# Reading side-chain changes in an antibody against a hydrogenase regulator

The target is the iron-only hydrogenase system regulator from Bacillota.

Target sequence: MNRDICIVGILVDERSCQAPEVQEVLTKHGSRILSRNGIPDPGKERGIITLTMQASDEERISLENDLNGIGGVYTKSFCLAKAIE

Starting antibody Fv, with heavy (HC) and light (LC) chains each numbered sequentially: VH: EVQLVQSGAEVKKPGASVKVSCKASGYTFTVSWMHWVRQAPGQGLEWIGGIKPDNGRTKYRQKFQGRVTMTADTSTSTVYMELSSLRSEDTAVYYCARRPSGKDEDDYKMSFDVWGQGTLVTVSS VL: DVQVTQSPSSLSASVGDRVTITCRSSQSVTNDFGFNMLSWYLHKPGKAPQLLIYEGSNRASGVPDRFSGSGSGTDFTLTISSLQPEDFATYYCMQSLHYPLTFGQGTKVEIK

Modelled complex:
């Protein structure tokens, strides 16, 4: 299983950044998450979460699709680097 | 090529249940949401709910909560929708529809890019 | 639930005509980050529905460029610049920002 280094951006709409569903999904995928950073958007009722993942395409897509099944959540990702051999 | 092939037409009596299958091929079935949408005669499209096969997460439209159950069999790449306590107003063509697989730039679209051929369920007394 | 209303409910047109269909939602389907969570579908009797437009204005793969989408917020438009024989069908918009996901009632495009 080829696990690349990828960045996942998570946009949480309608002030849902403390919603149990988002937190639950991130916890379930925690073994593939190297770092997590939340950035408040000043003056707006929305949240931005950035993940660094080491994950296969399937593992990353599984996390994104779990998140995108939550109302008001939108994600994008891209891979920065191949995993160290 | 991505394909969704549904089970054949069903005729049921009020109060019965129906279980419609949707067999997927040509993509990573396990991580992609599969949704169900129906169209009653002379009516538009109505979203019923969806399932993510790898972990069984479901989301159902409130009016179907308690009557609908969606399941997935990853060994056969098949999703099932079971609707119980059927009424005449449940007569419709039922479609499965997938969200994009997540493998290209269209992958995170909140849209249904591939649909099954439809299954007519008729509920008659 | 977000109500989605299409206009017109039906229309008659000839090959080569420009066709415009509108979709209005009871609340904004543009998310807080500017993404339009609205898609358009084409549906012929006995066939599976077909995705035409996603995120308000992007054509799906393989969809001819005579189909275009525009709009934001609560008001969206599908335009067919030059109607072809294969375009006689029913068209639906769907909003996907708010659960439950909801469709417009449909617009039937018939040959004149």
């Amino acid at each position: 299983m080829n696990r690349d280094i990828c960045i996942v951006g998570i946009l949480v709409d309608e002030r849902s950044c403390q919603a149990p569903e988002v937190q639950e999904v991130l916890t379930k995928h925690g073994s593939r998450i190297l770092s997590r950073n939340g950035i408040p958007d000043p003056g707006k009722e929305r949240g931005i979460i950035t993940l660094t993942m080491q994950a296969s395409d399937e593992e990353r897509i599984s996390l994104e699709n779990d998140l995108n099944g939550i109302g008001g959540v939108y994600t994008k990702s891209f891979c920065l680097a191949k995993a160290i051999e | 090529e991505v394909q969704l092939v549904q089970s054949g037409a069903e005729v049921k009596k009020p109060g019965a249940s129906v279980k419609v299958s949707c067999k997927a091929s040509g993509y990573t079935f396990t991580v992609s949401w599969m949704h169900w949408v129906r169209q009653a005669p002379g009516q538009g499209l109505e979203w019923i709910g969806g399932i993510k096969p790898d972990n069984g997460r479901t989301k159902y439209r409130q009016k179907f909560q308690g009557r609908v159950t969606m399941t997935a069999d990853t060994s056969t790449s098949t999703v099932y929708m079971e609707l119980s306590s059927l009424r005449s107003e449940d007569t419709a063509v039922y479609y499965c529809a997938r969200r994009p697989s997540g493998k290209d730039e269209d992958d995170y679209k909140m849209s249904f890019d591939v649909w099954g051929q439809g299954t007519l369920v008729t509920v008659s007394s | 639930d977000v109500q989605v209303t299409q206009s017109p409910s039906s229309l008659s047109a000839s090959v080569g005509d420009r066709v415009t269909i509108t979709c209005r939602s009871s609340q904004s389907v543009t998310n807080d980050f500017g993404f339009n969570m609205l898609s358009w579908y084409l549906h012929k009797p006995g066939k599976a529905p077909q995705l035409l437009i996603y995120e308000g204005s992007n054509r799906a793969s393989g969809v001819p460029d005579r189909f275009s989408g525009s709009g934001s917020g609560t008001d969206f438009t599908l335009t067919i610049s030059s109607l072809q024989p294969e375009d006689f069908a029913t068209y639906y918009c769907m909003q996907s920002l708010h659960y439950p996901l909801t469709f417009g009632q449909g617009t039937k495009v018939e040959i004149k």

Every structure and shift in binding here is a prediction, not a measurement.

## LC E to W at position 55, L to N at 97

Problem: Does this candidate gain or lose predicted affinity compared with the start?

Solution: It loses affinity. LC E55 originally hydrogen-bonds to target Y74, while LC L97 only grazes the target. Losing that bond may matter, but no reliable pose confirms it.

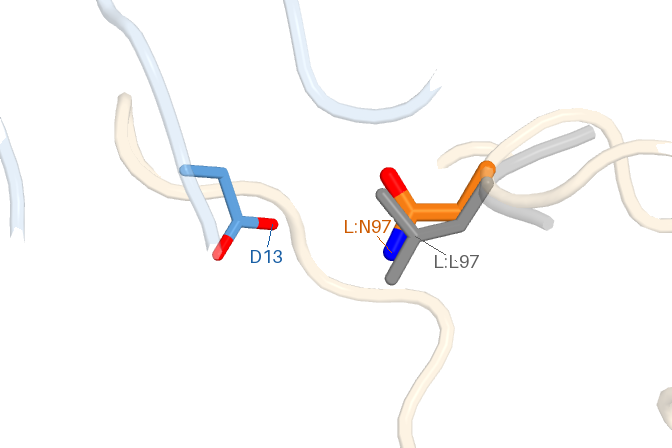
LC L to N at 97 overlaid on the earlier pose near target D13, with the old side chain gray, the new orange and the target blue. Only one of the repeated predictions is pictured each time, with dashes for its possible hydrogen bonds; some don't hold up in repeat predictions, and the text doesn't count them.

## HC K to I at position 59, R to L at 99

Problem: Do these changes reduce predicted affinity?

Solution: Yes, sharply, leaving the pose uncertain. HC R99 originally rests against target N68, whereas HC K59 is peripheral. Both lose positive charge, and either could be responsible.

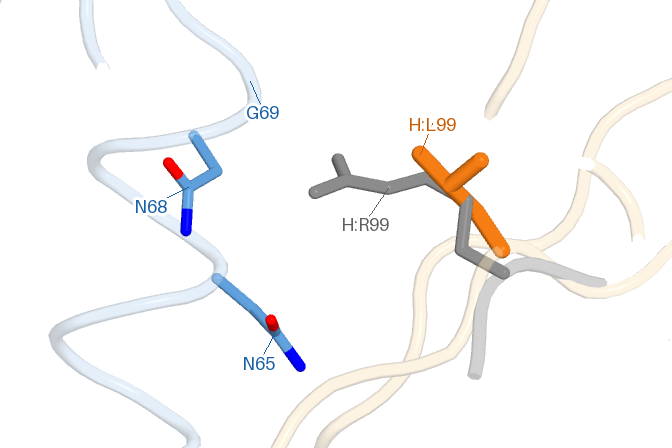
HC R to L at 99, overlaid near target N65, N68 and G69.

## HC K to L at position 52, LC G to A at 56

Problem: Does this pair push predicted affinity up or down?

Solution: Down. HC K52 hydrogen-bonds to target S62 and forms a salt bridge with target D66. Leucine can do neither, a plausible cause since LC G56 has no stable contact, though the new pose is unresolved.

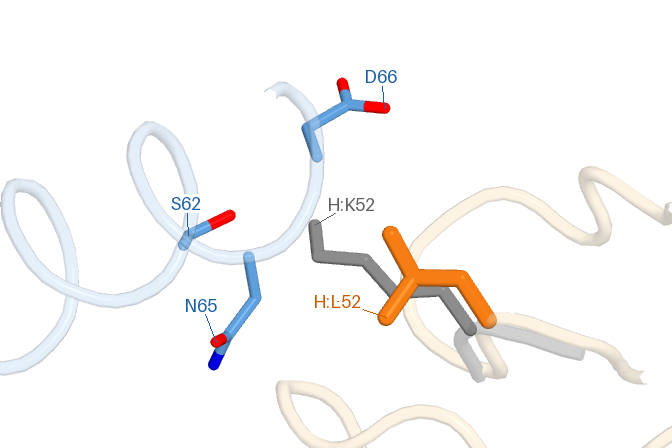
HC K to L at 52, with target S62, N65 and D66.

## HC W to S at position 33

Problem: Is this candidate predicted to at least match the start?

Solution: No, it falls far short. HC W33, in CDR-H1, lies against target N65 and G69 and hydrogen-bonds to the N65 backbone. Serine is probably too small to do that job, and no dependable pose emerges.

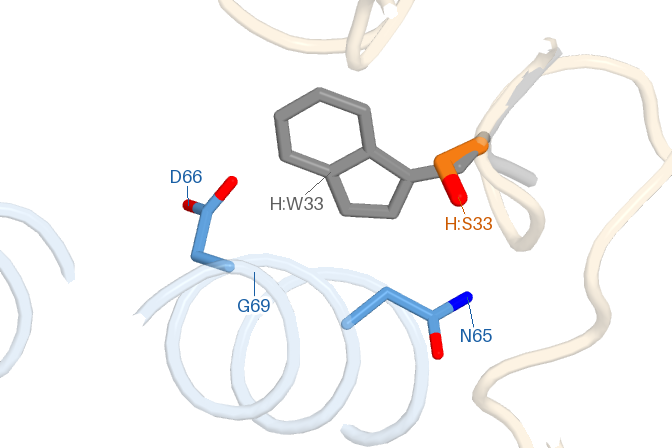
HC W to S at 33, overlaid near target N65, D66 and G69.

## HC W to R at position 33, K to L at 52, Y to E at 108

Problem: Does this candidate retain less predicted affinity than the start?

Solution: Yes, far less, with no clear pose. HC Y108 has no lasting contact, so replacing HC W33 and K52, which hold the helix around target N65, is the likelier cause.

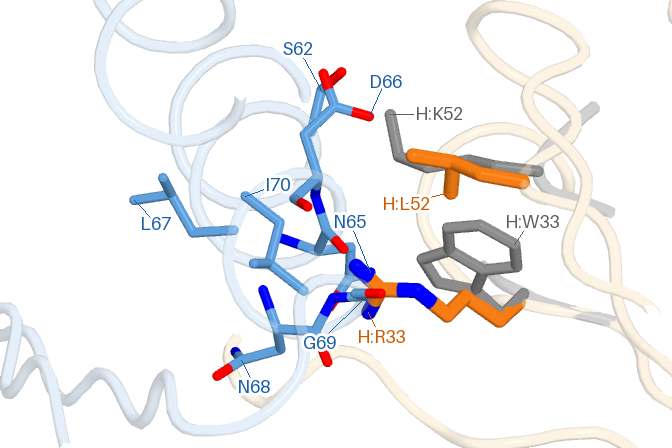
HC W to R at 33 and K to L at 52, overlaid near target S62, N65 and D66.

## HC W to L at position 33, LC Y to F at 99

Problem: How does this pair look for binding?

Solution: Poor; predicted binding deteriorates greatly. Leucine lacks the ring and hydrogen-bond donor of HC W33, while LC Y99, against target G71, loses its hydroxyl. The pose is uncertain and the effects inseparable.

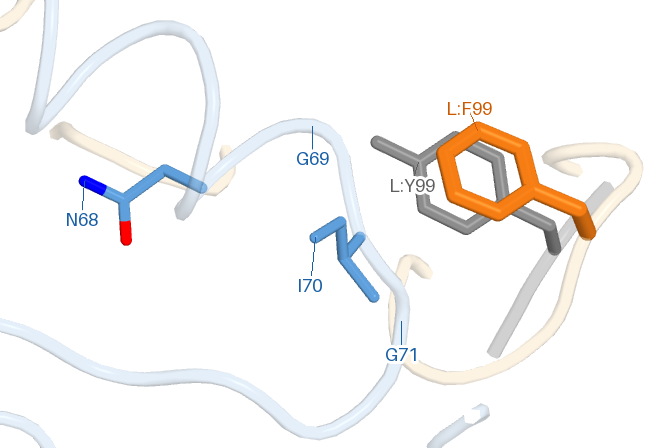
LC Y to F at 99, with target G69, I70 and G71.

## HC K to E at position 103, LC L to F at 97, LC H to L at 98

Problem: Does this candidate gain or lose predicted affinity?

Solution: It gains, becoming the current lead. In CDR-L3, previously marginal positions engage: LC F97 meets target D13 and S16, and LC L98 meets S16. HC 103 still only brushes target I61. The added packing may outweigh a lost bond between LC E55 and target Y74, though no change is isolated.

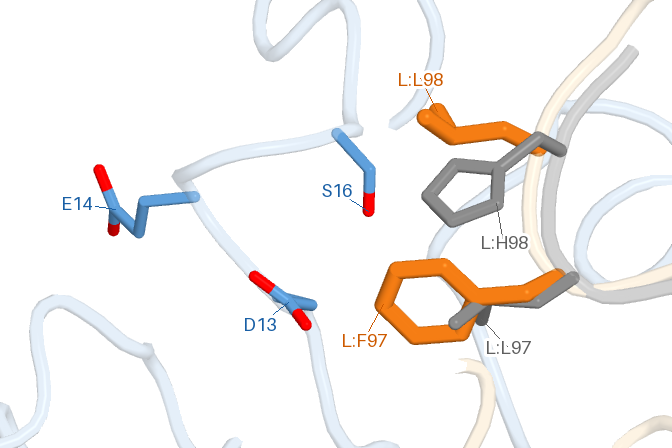
LC L to F at 97 and H to L at 98, with target D13, E14 and S16.

## HC V to T at position 31, W to A at 33

Problem: Do these changes reduce the current lead's predicted affinity?

Solution: Yes, they do. In the lead, HC V31 nestles against target E58, I61 and S62, near HC W33. Neither replacement keeps a stable contact and the pose shifts, suggesting that CDR-H1 anchors the antibody.

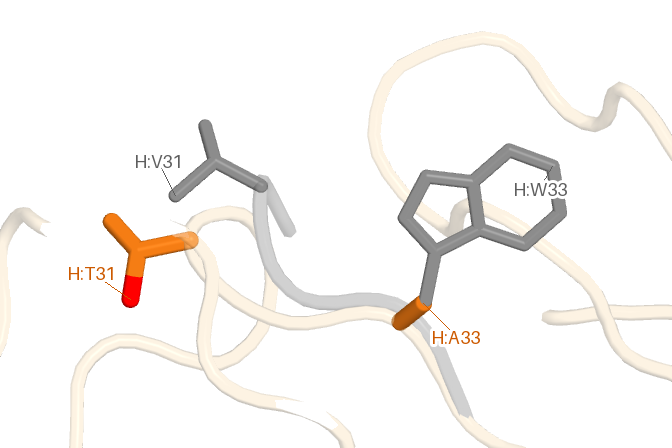
HC V to T at 31 and W to A at 33, with the old binder overlaid on the new pose.

## HC W to R at position 33, HC K to L at 52, LC Y to V at 99

Problem: Do these changes move predicted affinity up or down?

Solution: Far down, with no trustworthy pose. Besides HC W33 and K52, they remove LC Y99, which covers target G69 to G71 and hydrogen-bonds to the G69 backbone. Valine probably cannot span that patch.

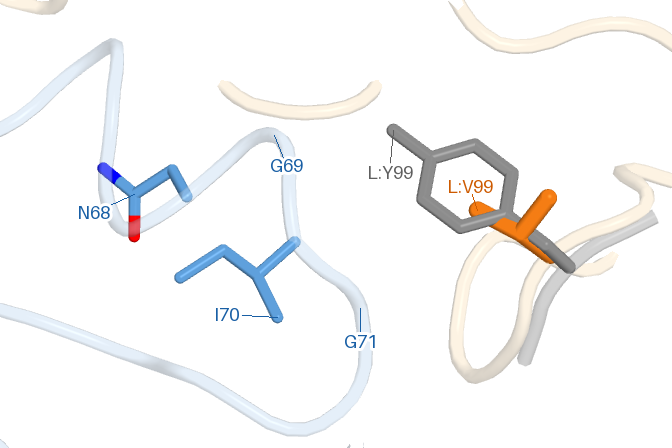
LC Y to V at 99, overlaid near target G69, I70 and G71.

## HC V to D at position 31, HC E to D at 103, LC F to I at 35

Problem: Does predicted binding clear the bar set by the current lead?

Solution: No, it falls short. The pose changes: HC D31 leaves the helix, HC D103 meets target R15, and LC 35 trades target Y74 and K76 for Q18. Disrupted nonpolar packing may be responsible.

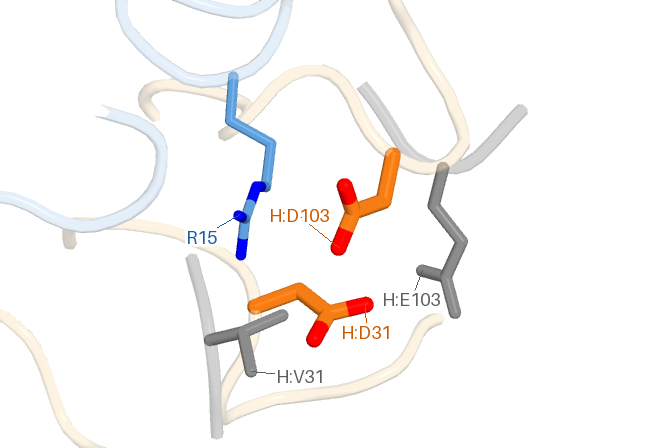
HC V to D at 31 and E to D at 103, overlaid in the new pose with target R15.

## HC V to L at position 31, HC R to K at 57, LC F to V at 33

Problem: Does this candidate retain less predicted affinity than the current lead?

Solution: Yes, much less. In an altered pose, HC 31 disengages, HC 57 loses salt bridges to target E21 and D66, and LC 33 moves from target L11 and Y74 to G47 and I49. Preserving charge and hydrophobicity seems insufficient when shapes change.

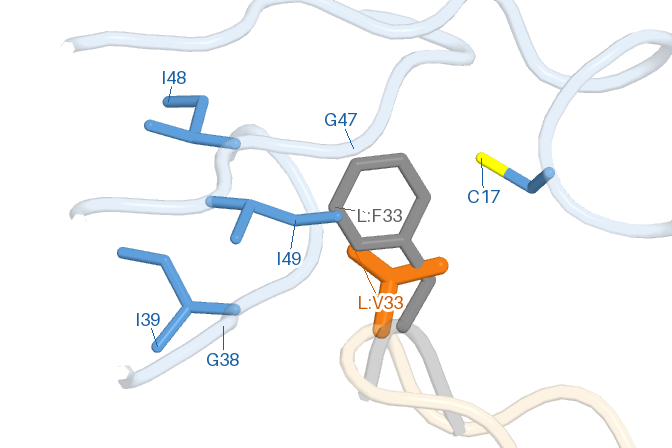
LC F to V at 33, overlaid in the new pose near target G47, I48 and I49.

## HC V to P at position 31, HC R to K at 57, LC F to D at 33

Problem: What is the outlook for binding with these changes?

Solution: Poor; predicted binding drops steeply, without a credible pose. Proline may distort CDR-H1, and aspartate puts charge where LC F33 meets target L11 and Y74.

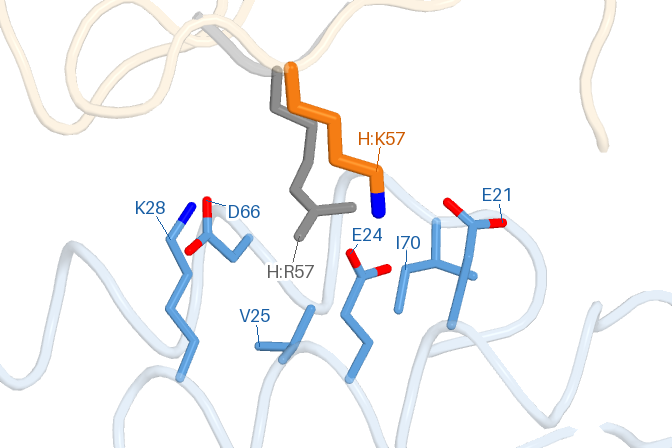
HC R to K at 57, overlaid near target E21, K28 and D66.

## HC N to D at position 55, LC F to Y at 97

Problem: Is predicted affinity gained or lost here?

Solution: It is gained, making this the current lead. HC 55 exchanges a hydrogen bond to target D66 for a salt bridge to target K28, which HC D54 also engages, although D66 remains close. LC Y97 adds hydrogen bonds to target D13, R15 and the G72 backbone. Either change could supply the gain.

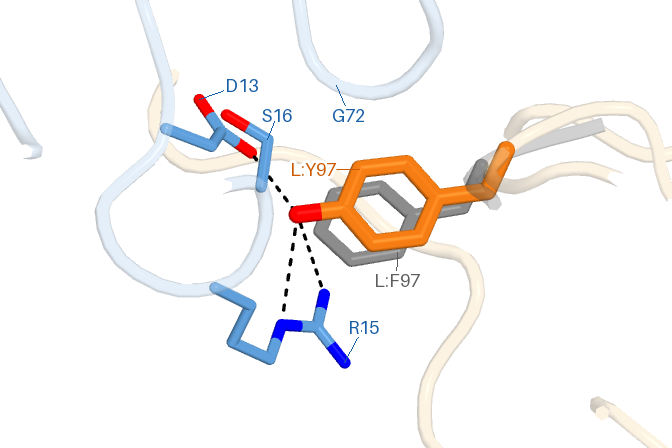
LC F to Y at 97, with target D13, R15, S16 and G72.

## HC R to Y at position 57

Problem: Does this CDR-H2 change reduce predicted affinity?

Solution: Yes, it does. HC R57 only skims target V25 in this lead, and tyrosine finds no stable partner, so direct contacts explain little. The cost may be indirect, as the bridge from HC D54 to target K28 disappears, along with backbone hydrogen bonds elsewhere.

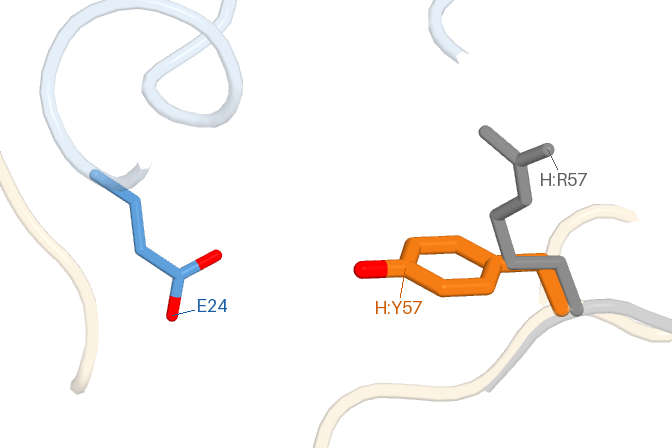
HC R to Y at 57, overlaid in the new pose near target E24.

## LC Y to L at position 97

Problem: Does this CDR-L3 change push predicted affinity up or down?

Solution: Up, and the candidate becomes the current lead. Leucine, the starting residue, gives up tyrosine's hydrogen bonds to target D13 and R15 but keeps the backbone bond to G72. LC D32, F33 and L98 gain packing against target E14, V12 and R15, respectively. The smaller side chain may let these neighbors settle closer.

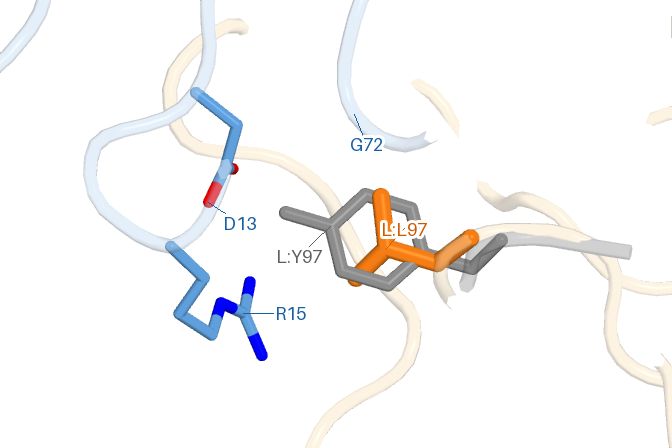
LC Y to L at 97, with target D13, R15 and G72.

## HC D to N at position 55, LC D to S at 32, LC E to F at 55

Problem: Is this candidate expected to bind at least as well as the current lead?

Solution: No, it falls far short. HC 54 and 55 lose their bridges to target K28, LC 32 loses packing against target D13, E14 and R46, and LC 55 loses its hydrogen bond to target Y74. Less like-charge crowding and new hydrogen bonds apparently cannot compensate.

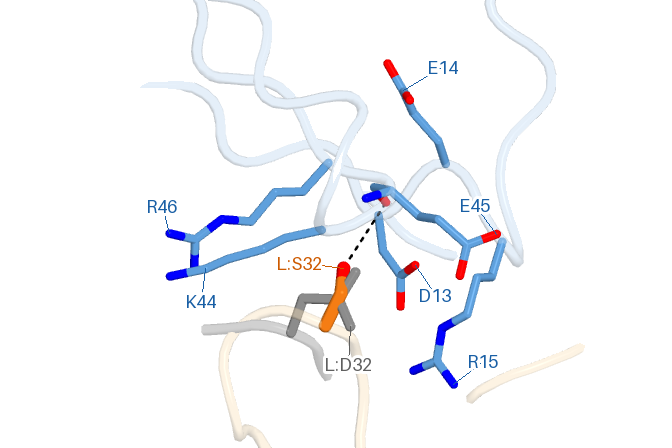
LC D to S at 32, with target D13, E14, E45 and R46.

## HC K to Y at position 109, LC F to Q at 33

Problem: Does this candidate keep less predicted affinity than the current lead?

Solution: Yes, far less. In the lead, HC K109 pairs with target E64, and LC F33 sits among target L11, V12, R46 and I48. The pose changes, taking HC Y109 toward target Q18 and LC Q33 toward target I39. Lost charge pairing and aromatic packing may both contribute.

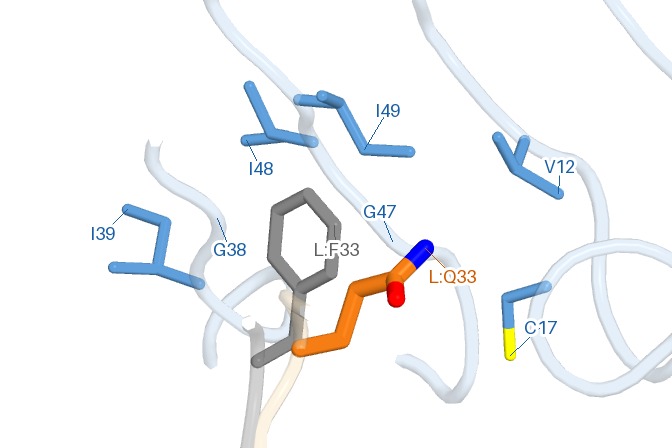
LC F to Q at 33, overlaid in the new pose near target I39, G47 and I49.

## HC K to Y at position 52, LC F to V at 35

Problem: How do these changes look for binding?

Solution: Poor; predicted binding weakens. HC Y52 touches target D66 but cannot replace lysine's salt bridge, while LC V35 keeps target Y74 but no longer reaches L11. Either loss could explain the decline.

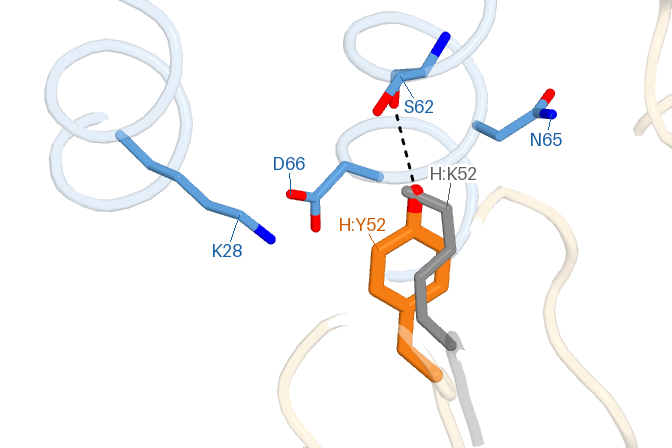
HC K to Y at 52, with target K28, S62, N65 and D66.

## What the predictions favor

The best candidate carries HC N to D at position 55, HC K to E at 103 and LC H to L at 98. It is predicted to bind far better than the start, though none of these changes is tested alone.

Final sequence: VH: EVQLVQSGAEVKKPGASVKVSCKASGYTFTVSWMHWVRQAPGQGLEWIGGIKPDDGRTKYRQKFQGRVTMTADTSTSTVYMELSSLRSEDTAVYYCARRPSGEDEDDYKMSFDVWGQGTLVTVSS VL: DVQVTQSPSSLSASVGDRVTITCRSSQSVTNDFGFNMLSWYLHKPGKAPQLLIYEGSNRASGVPDRFSGSGSGTDFTLTISSLQPEDFATYYCMQSLLYPLTFGQGTKVEIK

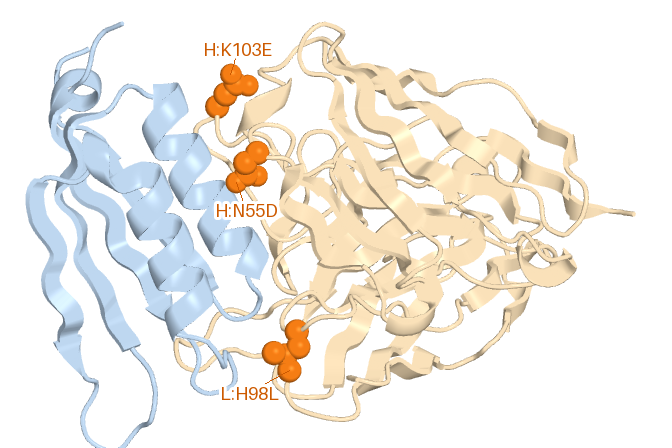
The final complex, with the target pale blue, the binder pale orange and side chains differing from the start as orange spheres.

Along the target helix from E58 to I70, the predictions favor compact HC V31 and aromatic HC W33 and LC Y99. Around them, they favor complementary charges: HC K52 and R57 for target D66, HC K109 for target E64, and HC D54 and D55 for target K28.

At the target strands bearing L11, I48 and Y74, they favor aromatic LC F33 and F35, flanked by hydrogen-bonding LC D32 and E55. Leucine suits LC 97 better than tyrosine, despite making fewer direct contacts.

The predictions argue most directly against shrinking HC W33 to serine or replacing HC R57 with tyrosine. Combined changes also caution against removing HC K52 or R99, or trading the light chain's phenylalanines at 33 and 35 for smaller or polar side chains.